User: How can a nanobody grip a surface where polar side chains and exposed backbone are interspersed with hydrophobic ones? The target is a heavy-metal-associated domain-containing protein from Bacillaceae.

Target sequence: MNQMVTFDVKGMHCPDCPTKIEKVILRTDGVNQIKINLENENGYVMYNKNSLDIKDIIEKISKMGFKVQNIQSNYEVKI

Starting nanobody: QVQLQESGGGLVQAGGSLRLSCAVSGSPVSSNLVGWYRQAPGKQREFVASISVQGKTNYRDSVKGRFTISRDNAKNTVYLQMNSLKPEDTAVYYCNAVDVYGGDFQEVREYWGQGTQVTVSS

Co-folded model of the target and the binder:
């Protein structure tokens, strides 16, 4: 049910950029969890792949002015 | 060593209420995605509700408005308040926790409890 994807995030020049990204993405139906790390310039998202495409999540982050790279589908949380 | 222990199940008449508890030891509940799943005899295990690290809740459509997931960080416990229970809610309810670590977020651990029986009679 839950798909986990990891990625790099470029363009975060402010201390609260991770929180801003997390808030916007968490409002999206089908997103279960997201974490963004400023220092490592990366993050992950867990989402319901039956109702949401990773492309839609990436597009939302890009519209905020950040560049997402190295997208990897690393783990599928069962059930 | 992380352990999840469910409690609060039992027999209840339709329209009744139960509160399930998932007590977690060995990891903070606040650092885990925690969820409730259920399995009825002869059926696949299905998602019921979850609460994220950030506190976002999600519900299966058939339980929205009747079930509420919540978290008490001081007691390291997650609850499922189940109201307006129906016979189709009869199942073994399982608690699940997912923890993601590592600087590259590549370390994932998933934990399951042993389950607690909920039986709703008509």
């Amino acid at each position: 049910m839950n798909q986990m994807v990891t990625f790099d995030v470029k363009g975060m020049h402010c201390p609260d950029c991770p929180t801003k990204i997390e808030k916007v993405i968490l409002r999206t139906d089908g997103v279960n969890q997201i974490k963004i790390n400023l220092e490592n310039e990366n993050g992950y998202v867990m989402y319901n792949k039956n109702s949401l495409d990773i492309k839609d999540i990436i597009e939302k982050i890009s519209k905020m002015g950040f560049k997402v790279q190295n997208i990897q589908s690393n783990y599928e949380v069962k059930i | 060593q992380v352990q999840l222990q469910e409690s609060g199940g039992g027999l209840v008449q339709a329209g009744g209420s139960l509160r399930l508890s998932c007590a977690v030891s060995g990891s903070p509940v606040s650092s885990n995605l925690v969820g409730w799943y259920r399995q009825a005899p002869g059926k696949q295990r299905e998602f019921v509700a979850s609460i994220s690290v950030q506190g976002k809740t999600n519900y299966r459509d058939s339980v929205k408005g009747r079930f509420t997931i919540s978290r008490d960080n001081a007691k390291n416990t997650v609850y499922l308040q189940m109201n307006s229970l129906k016979p189709e809610d009869t199942a073994v309810y399982y608690c699940n926790a997912v923890d993601v670590y590592g600087g590259d977020f590549q370390e994932v651990r998933e934990y399951w409890g042993q389950g607690t029986q909920v039986t709703v009679s008509s």

Model: It must cover the nonpolar patches while replacing the hydrogen bonds that polar groups make with water. Here the site is mostly strands, flanked by a helix and the C-terminal tail. All structures and binding effects we discuss are computed, not measured. Numbering is sequential along each chain, and each candidate is compared with the template, the best design so far.

User: Binder Val53 lies against target Gln33 and hydrogen-bonds to it through the backbone; binder Gly103's backbone bonds to target Asn40 and Asn42. Should I expect Val53Ile with Gly103Pro to leave binding intact, or change it?

Model: Change it, for the better, by prediction; both enter the template. Those bonds persist and Ile53 also reaches target Lys35, though binder Asn58 loses its bond to target Asn32. Extra nonpolar contact or a proline-stiffened CDR3 could be responsible.

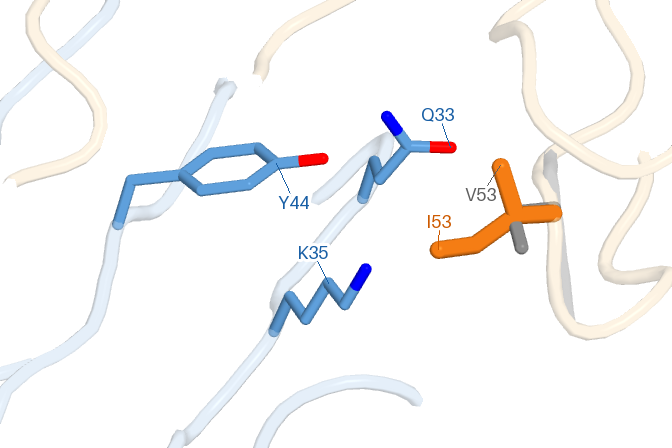
Val53Ile beside target Gln33, Lys35 and Tyr44, with the old side chain gray, the new orange and target residues blue. In every panel, a dashed line is a polar contact in that particular model; the description keeps to bonds found in a majority of the models.

User: Binder Ser52 rests on target Gln33. Claim: the Ser52Lys variant binds better than the template. Agree or disagree?

Model: Disagree; predicted binding is far worse. No reliable pose emerges, so contacts cannot explain it, but a long, charged chain may not fit.

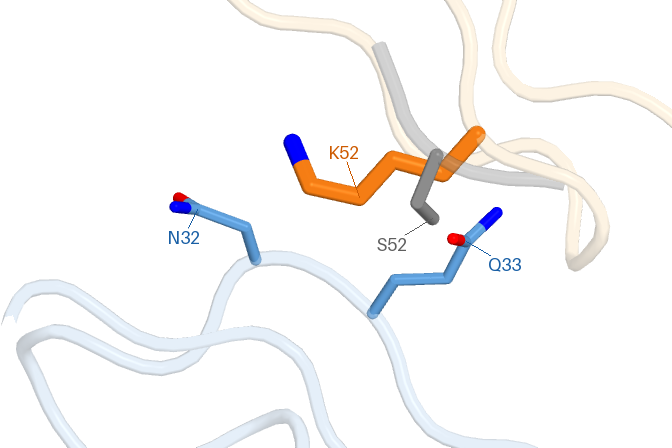
Ser52Lys near target Asn32 and Gln33.

User: True or false: Ser52Arg, replacing that same serine beside target Gln33, weakens binding.

Model: True, it is predicted to become much weaker. Placement is again uncertain. Arginine shares lysine's length and charge, so either property could be responsible.

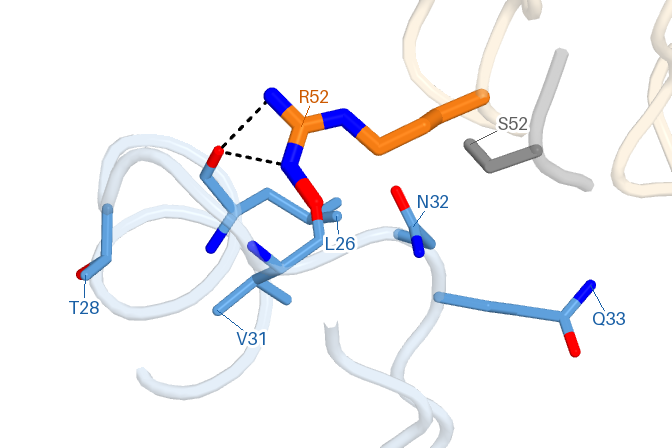
Ser52Arg with target Leu26, Thr28, Val31, Asn32 and Gln33.

User: Binder Leu33 grazes target Asn2, Asn32, Gln33 and Met46, while binder Glu110 hydrogen-bonds to target Tyr75. Would Leu33Gln with Glu110Tyr change binding?

Model: Yes, greatly for the worse in the prediction. The new glutamine only brushes target Gln33 and Met46, and Tyr110 finds no stable partner. The lost bond or the added polarity at 33 may contribute.

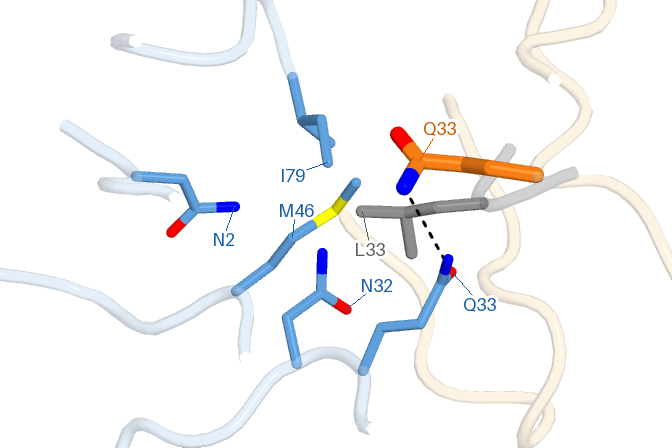
Leu33Gln among target Asn2, Asn32, Gln33, Met46 and Ile79.

User: Binder Phe105 covers target Lys35, Asn37, Asn42, Gly43 and Tyr44. Claim: Phe105Trp, with Leu33Ala at the lightly touching leucine, improves on the template.

Model: Disagree; its modelled binding is worse. Trp105 gives up target Asn37 but hydrogen-bonds to Asn42. Ala33 meets target Ile79, and binder Lys56 stops lying against target Leu26. The binder may sit differently, though neither substitution can be blamed alone.

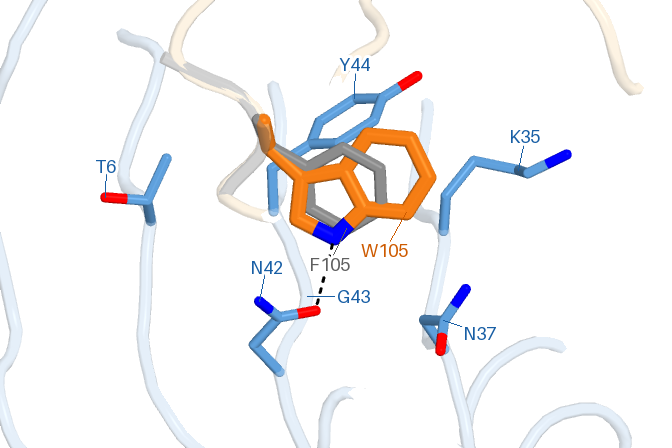
Phe105Trp with target Thr6, Lys35, Asn37, Asn42, Gly43 and Tyr44.

User: True or false: Leu33Val with Phe105Thr, replacing the same grazing leucine and broadly contacting ring, weakens binding.

Model: True, predicted binding falls sharply. The complex cannot be modelled with confidence; threonine may be too small to cover the ring's patch, but valine could also matter.

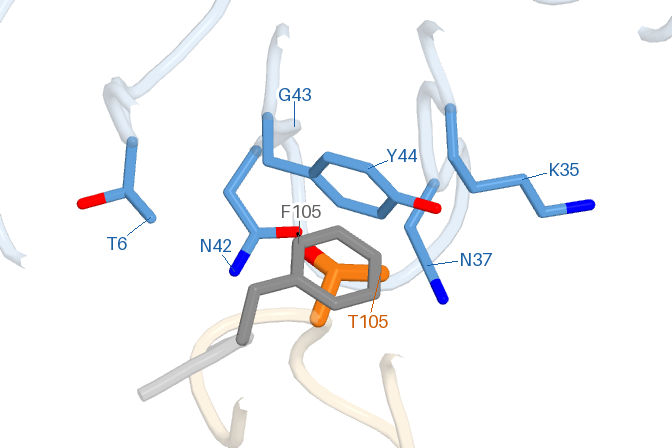
Phe105Thr facing target Thr6, Lys35, Asn37, Asn42, Gly43 and Tyr44.

User: Binder Val100 sits on target Met4 and Tyr44, and Pro103 holds the backbone bonds to target Asn40 and Asn42. Should Val100Leu with Pro103Ile leave binding intact?

Model: No, it is expected to become far worse. There is no dependable pose to inspect. Leucine might crowd its site, or losing proline might loosen the loop.

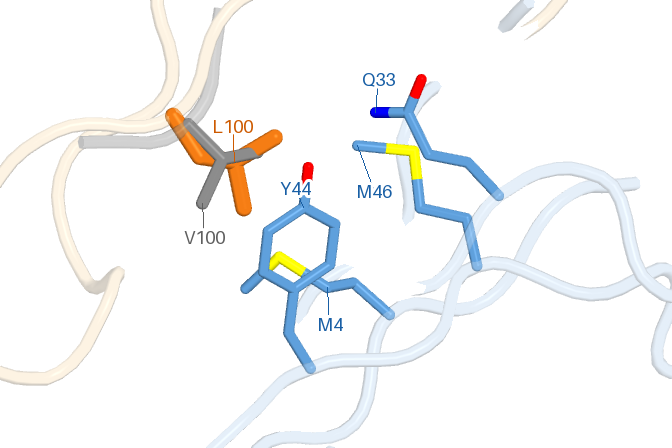
Val100Leu near target Met4, Gln33, Tyr44 and Met46.

User: Binder Ile53 touches target Gln33 and Lys35. Claim: Ile53Trp makes a better binder.

Model: Disagree; it is predicted to bind worse. Tryptophan keeps both contacts and the backbone bond, while binder Gln106 loses its hydrogen bond to target Thr6. The bulk brings no new partner and may nudge the binder aside.

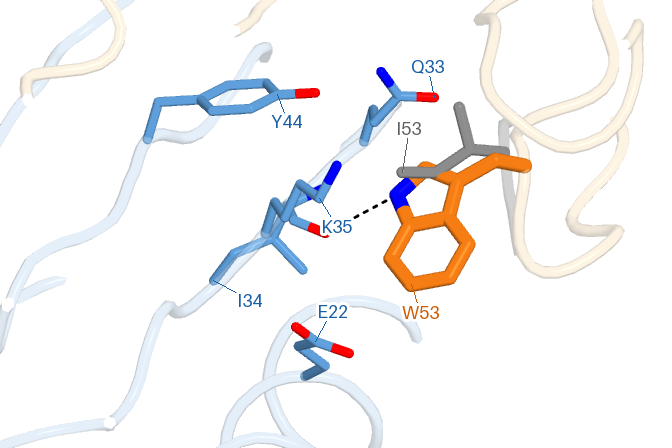
Ile53Trp beside target Glu22, Gln33, Ile34, Lys35 and Tyr44.

User: True or false: Ser52Ala, at the serine resting on target Gln33, makes a weaker binder.

Model: False, predicted binding strengthens, and Ala52 joins the template. Alanine only skims target Leu26, Asn32 and Gln33, but binder Gln54 gains hydrogen bonds to target Glu22 and Gln33, and binder Leu33 settles on target Asn32. Some contacts go, including binder Lys56's bonds to target Thr28 and Val31. A smaller residue probably lets its neighbours seat better.

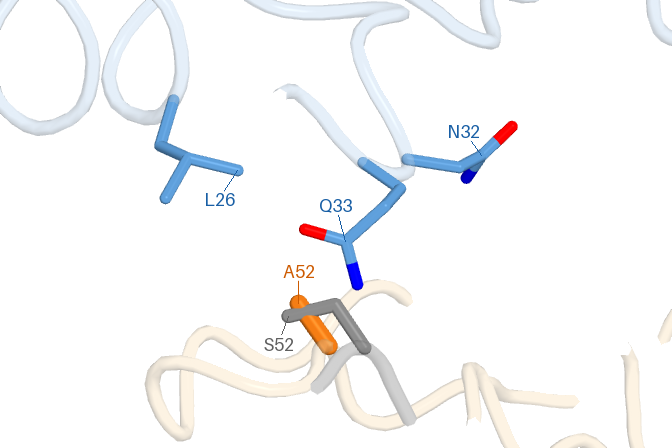
Ser52Ala with target Leu26, Asn32 and Gln33.

User: Binder Ile53 now contacts target Gln33; binder Lys56 lies along target Leu26 and hydrogen-bonds to its backbone. Should I expect Ile53Phe with Lys56Leu to change binding?

Model: Yes, it is computed to be far worse. Phe53 adds target Lys35, and Leu56 keeps touching target Leu26 but loses the bond. Leucine lacks a side-chain donor, and a ring at 53 may again fit poorly.

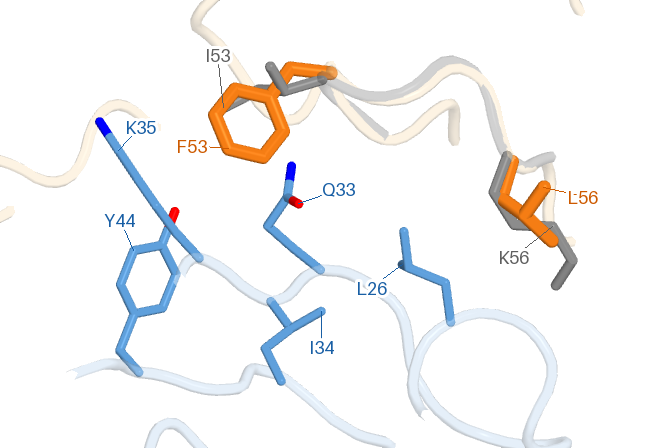
Ile53Phe and Lys56Leu with target Leu26, Gln33, Ile34, Lys35 and Tyr44.

User: Binder Ser50 just brushes target Asn32. Claim: Ser50Leu with Lys56Trp, replacing the lysine bonded to target Leu26, beats the template.

Model: Disagree; predicted binding is worse. Leu50 presses on target Asn32, while Trp56 retains the bond and touches target Leu26 and Arg27. These added contacts do not explain the decline.

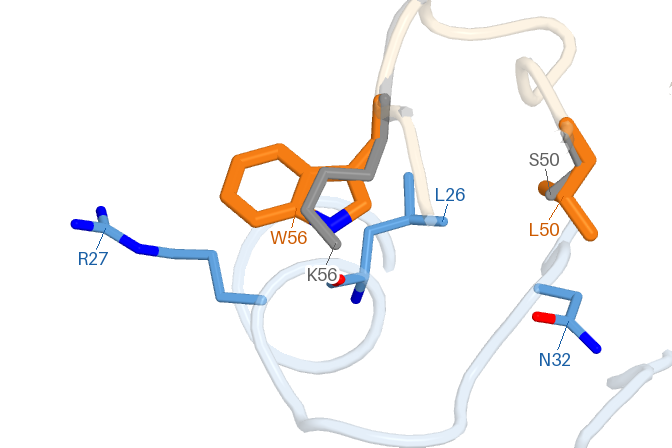
Lys56Trp and Ser50Leu near target Leu26, Arg27 and Asn32.

User: Binder Leu33 now rests on target Asn32, and Phe105 on target Asn37, Asn42, Gly43 and Tyr44. True or false: Leu33Ala with Phe105Asn weakens binding.

Model: True, and the predicted loss is large. No trustworthy pose appears. Both substitutions remove nonpolar surface, a plausible cause.

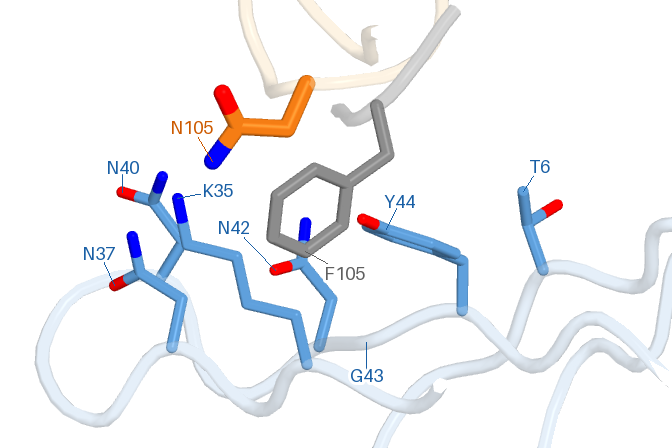
Phe105Asn with target Thr6, Lys35, Asn37, Asn40, Asn42, Gly43 and Tyr44.

User: Would Leu33Met with Ala52Leu leave binding intact? They replace the leucine on target Asn32 and the alanine skimming target Leu26, Asn32 and Gln33.

Model: No, modelled binding becomes much worse. Met33 reaches target Gln33, Met46, Val77 and Ile79, and Leu52 meets target Asn32. However, binder Gln54 loses its bonds to target Glu22 and Gln33, and binder Lys56 its bond to target Leu26. Bulk at 52 may displace CDR2, although methionine could contribute.

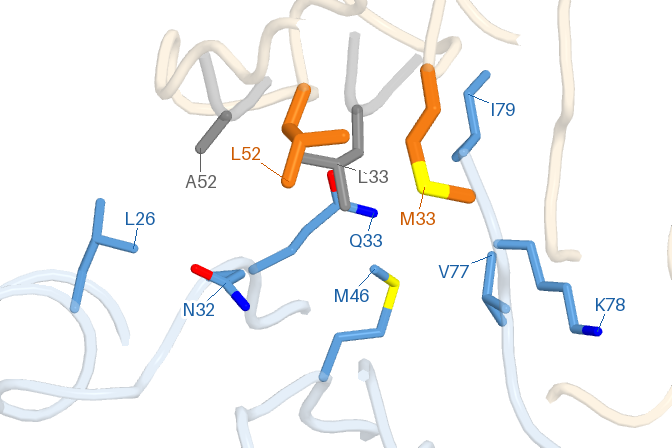
Leu33Met and Ala52Leu among target Leu26, Asn32, Gln33, Met46, Val77, Lys78 and Ile79.

User: Binder Leu33 and Ser50 both meet target Asn32, the serine only faintly. Claim: Leu33Ile with Ser50Glu binds better.

Model: Disagree; the prediction is far worse. Ile33 shifts to target Gln33 and Met46, binder Val98 leaves that methionine, and Glu50 hardly reaches target Asn2 and Asn32. Altered packing or a charge without a partner could be costly.

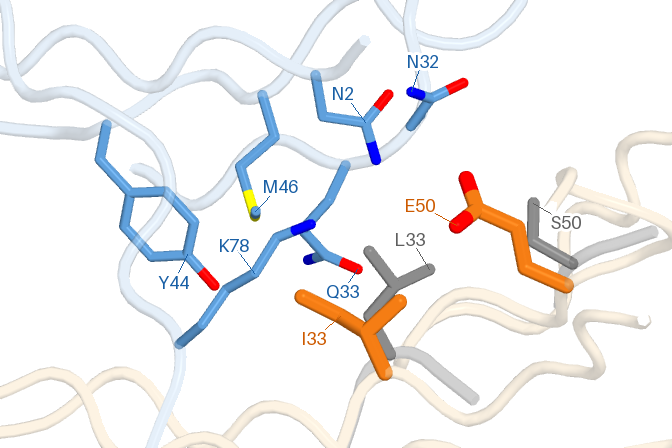
Leu33Ile and Ser50Glu with target Asn2, Asn32, Gln33, Tyr44, Met46 and Lys78.

User: Binder Glu110 now grazes target Tyr75, Val77 and Lys78, while Phe105 covers its patch around target Gly43. True or false: Phe105Ile with Glu110Leu weakens binding.

Model: True, it is expected to be far weaker. The pose is unresolved. Hydrophobicity without a flat ring may be insufficient at 105, though removing glutamate could matter too.

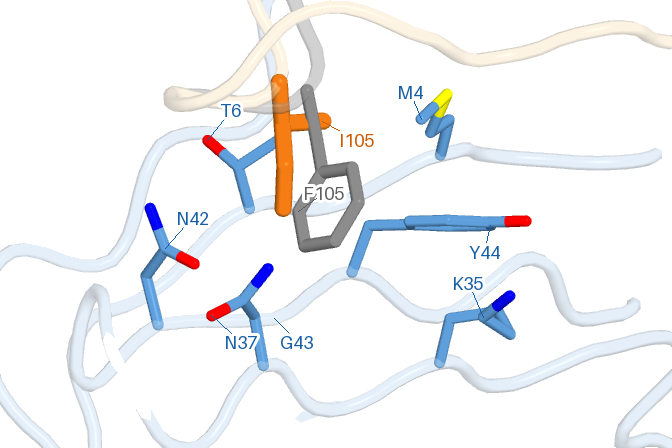
Phe105Ile near target Met4, Thr6, Lys35, Asn37, Asn42, Gly43 and Tyr44.

User: Binder Asp104 lightly touches target Thr6 and Asn42, next to Phe105 on target Asn37, Asn42, Gly43 and Tyr44. Should I expect Asp104Glu with Phe105Trp to change binding?

Model: Yes, for the better, by prediction, and both are kept. Glu104 makes the same faint contacts. Trp105 trades target Asn37 for Lys35 and hydrogen-bonds to Asn42, plausibly through its indole NH. Tryptophan's earlier setback might therefore reflect Leu33Ala, but the templates differ and neither candidate isolates it.

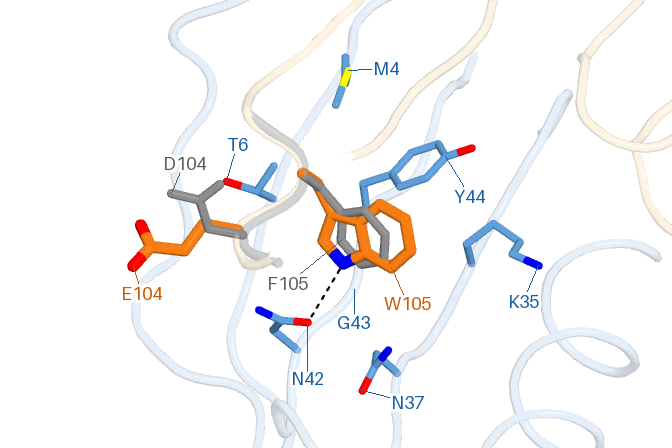
Phe105Trp and Asp104Glu with target Met4, Thr6, Lys35, Asn37, Asn42, Gly43 and Tyr44.

User: Which design is best overall?

Model: The one carrying Ser52Ala, Val53Ile, Gly103Pro, Asp104Glu and Phe105Trp. Its interface is confidently modelled, and its predicted binding far exceeds the starting nanobody's.

Final sequence: QVQLQESGGGLVQAGGSLRLSCAVSGSPVSSNLVGWYRQAPGKQREFVASIAIQGKTNYRDSVKGRFTISRDNAKNTVYLQMNSLKPEDTAVYYCNAVDVYGPEWQEVREYWGQGTQVTVSS

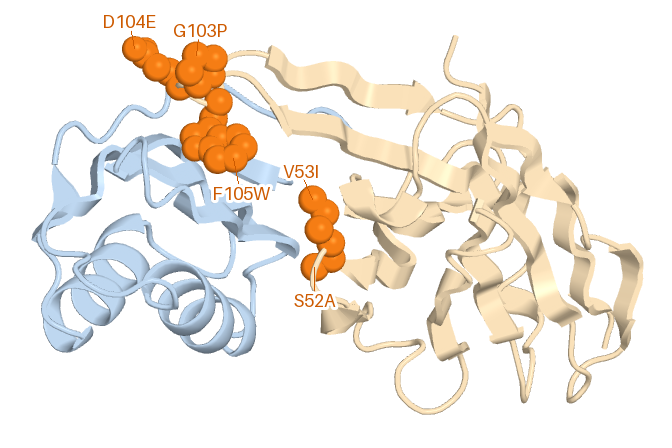
The final complex, with the target pale blue, the binder pale orange and side chains differing from the start as orange spheres.

User: What does this target want from a binder?

Model: In CDR2, the predictions favor tiny Ala52 and aliphatic Ile53 near target Gln33. Hydrogen-bonding neighbours complete that grip: binder Gln54 to target Glu22, Gln33 and Ile34, Lys56 to target Leu26, and Asn58 to target Val31.

In CDR3, they favor an aromatic ring at 105 over target Asn42, Gly43 and Tyr44, with tryptophan also offering a hydrogen bond, and backbone bonding from Pro103 to target Asn40 and Asn42. Binder Val98, Val100 and Val108 cover target Met46, Met4, Tyr44 and Tyr75, while framework Tyr37 and Trp112 meet target Ile79.

They disfavor long side chains at binder position 52, rings at 53, nonaromatic residues at 105, and replacing Leu33, Ser50, Lys56 or Glu110. Apart from Ser52Lys, Ser52Arg and Ile53Trp, those warnings rest on paired substitutions and remain tentative.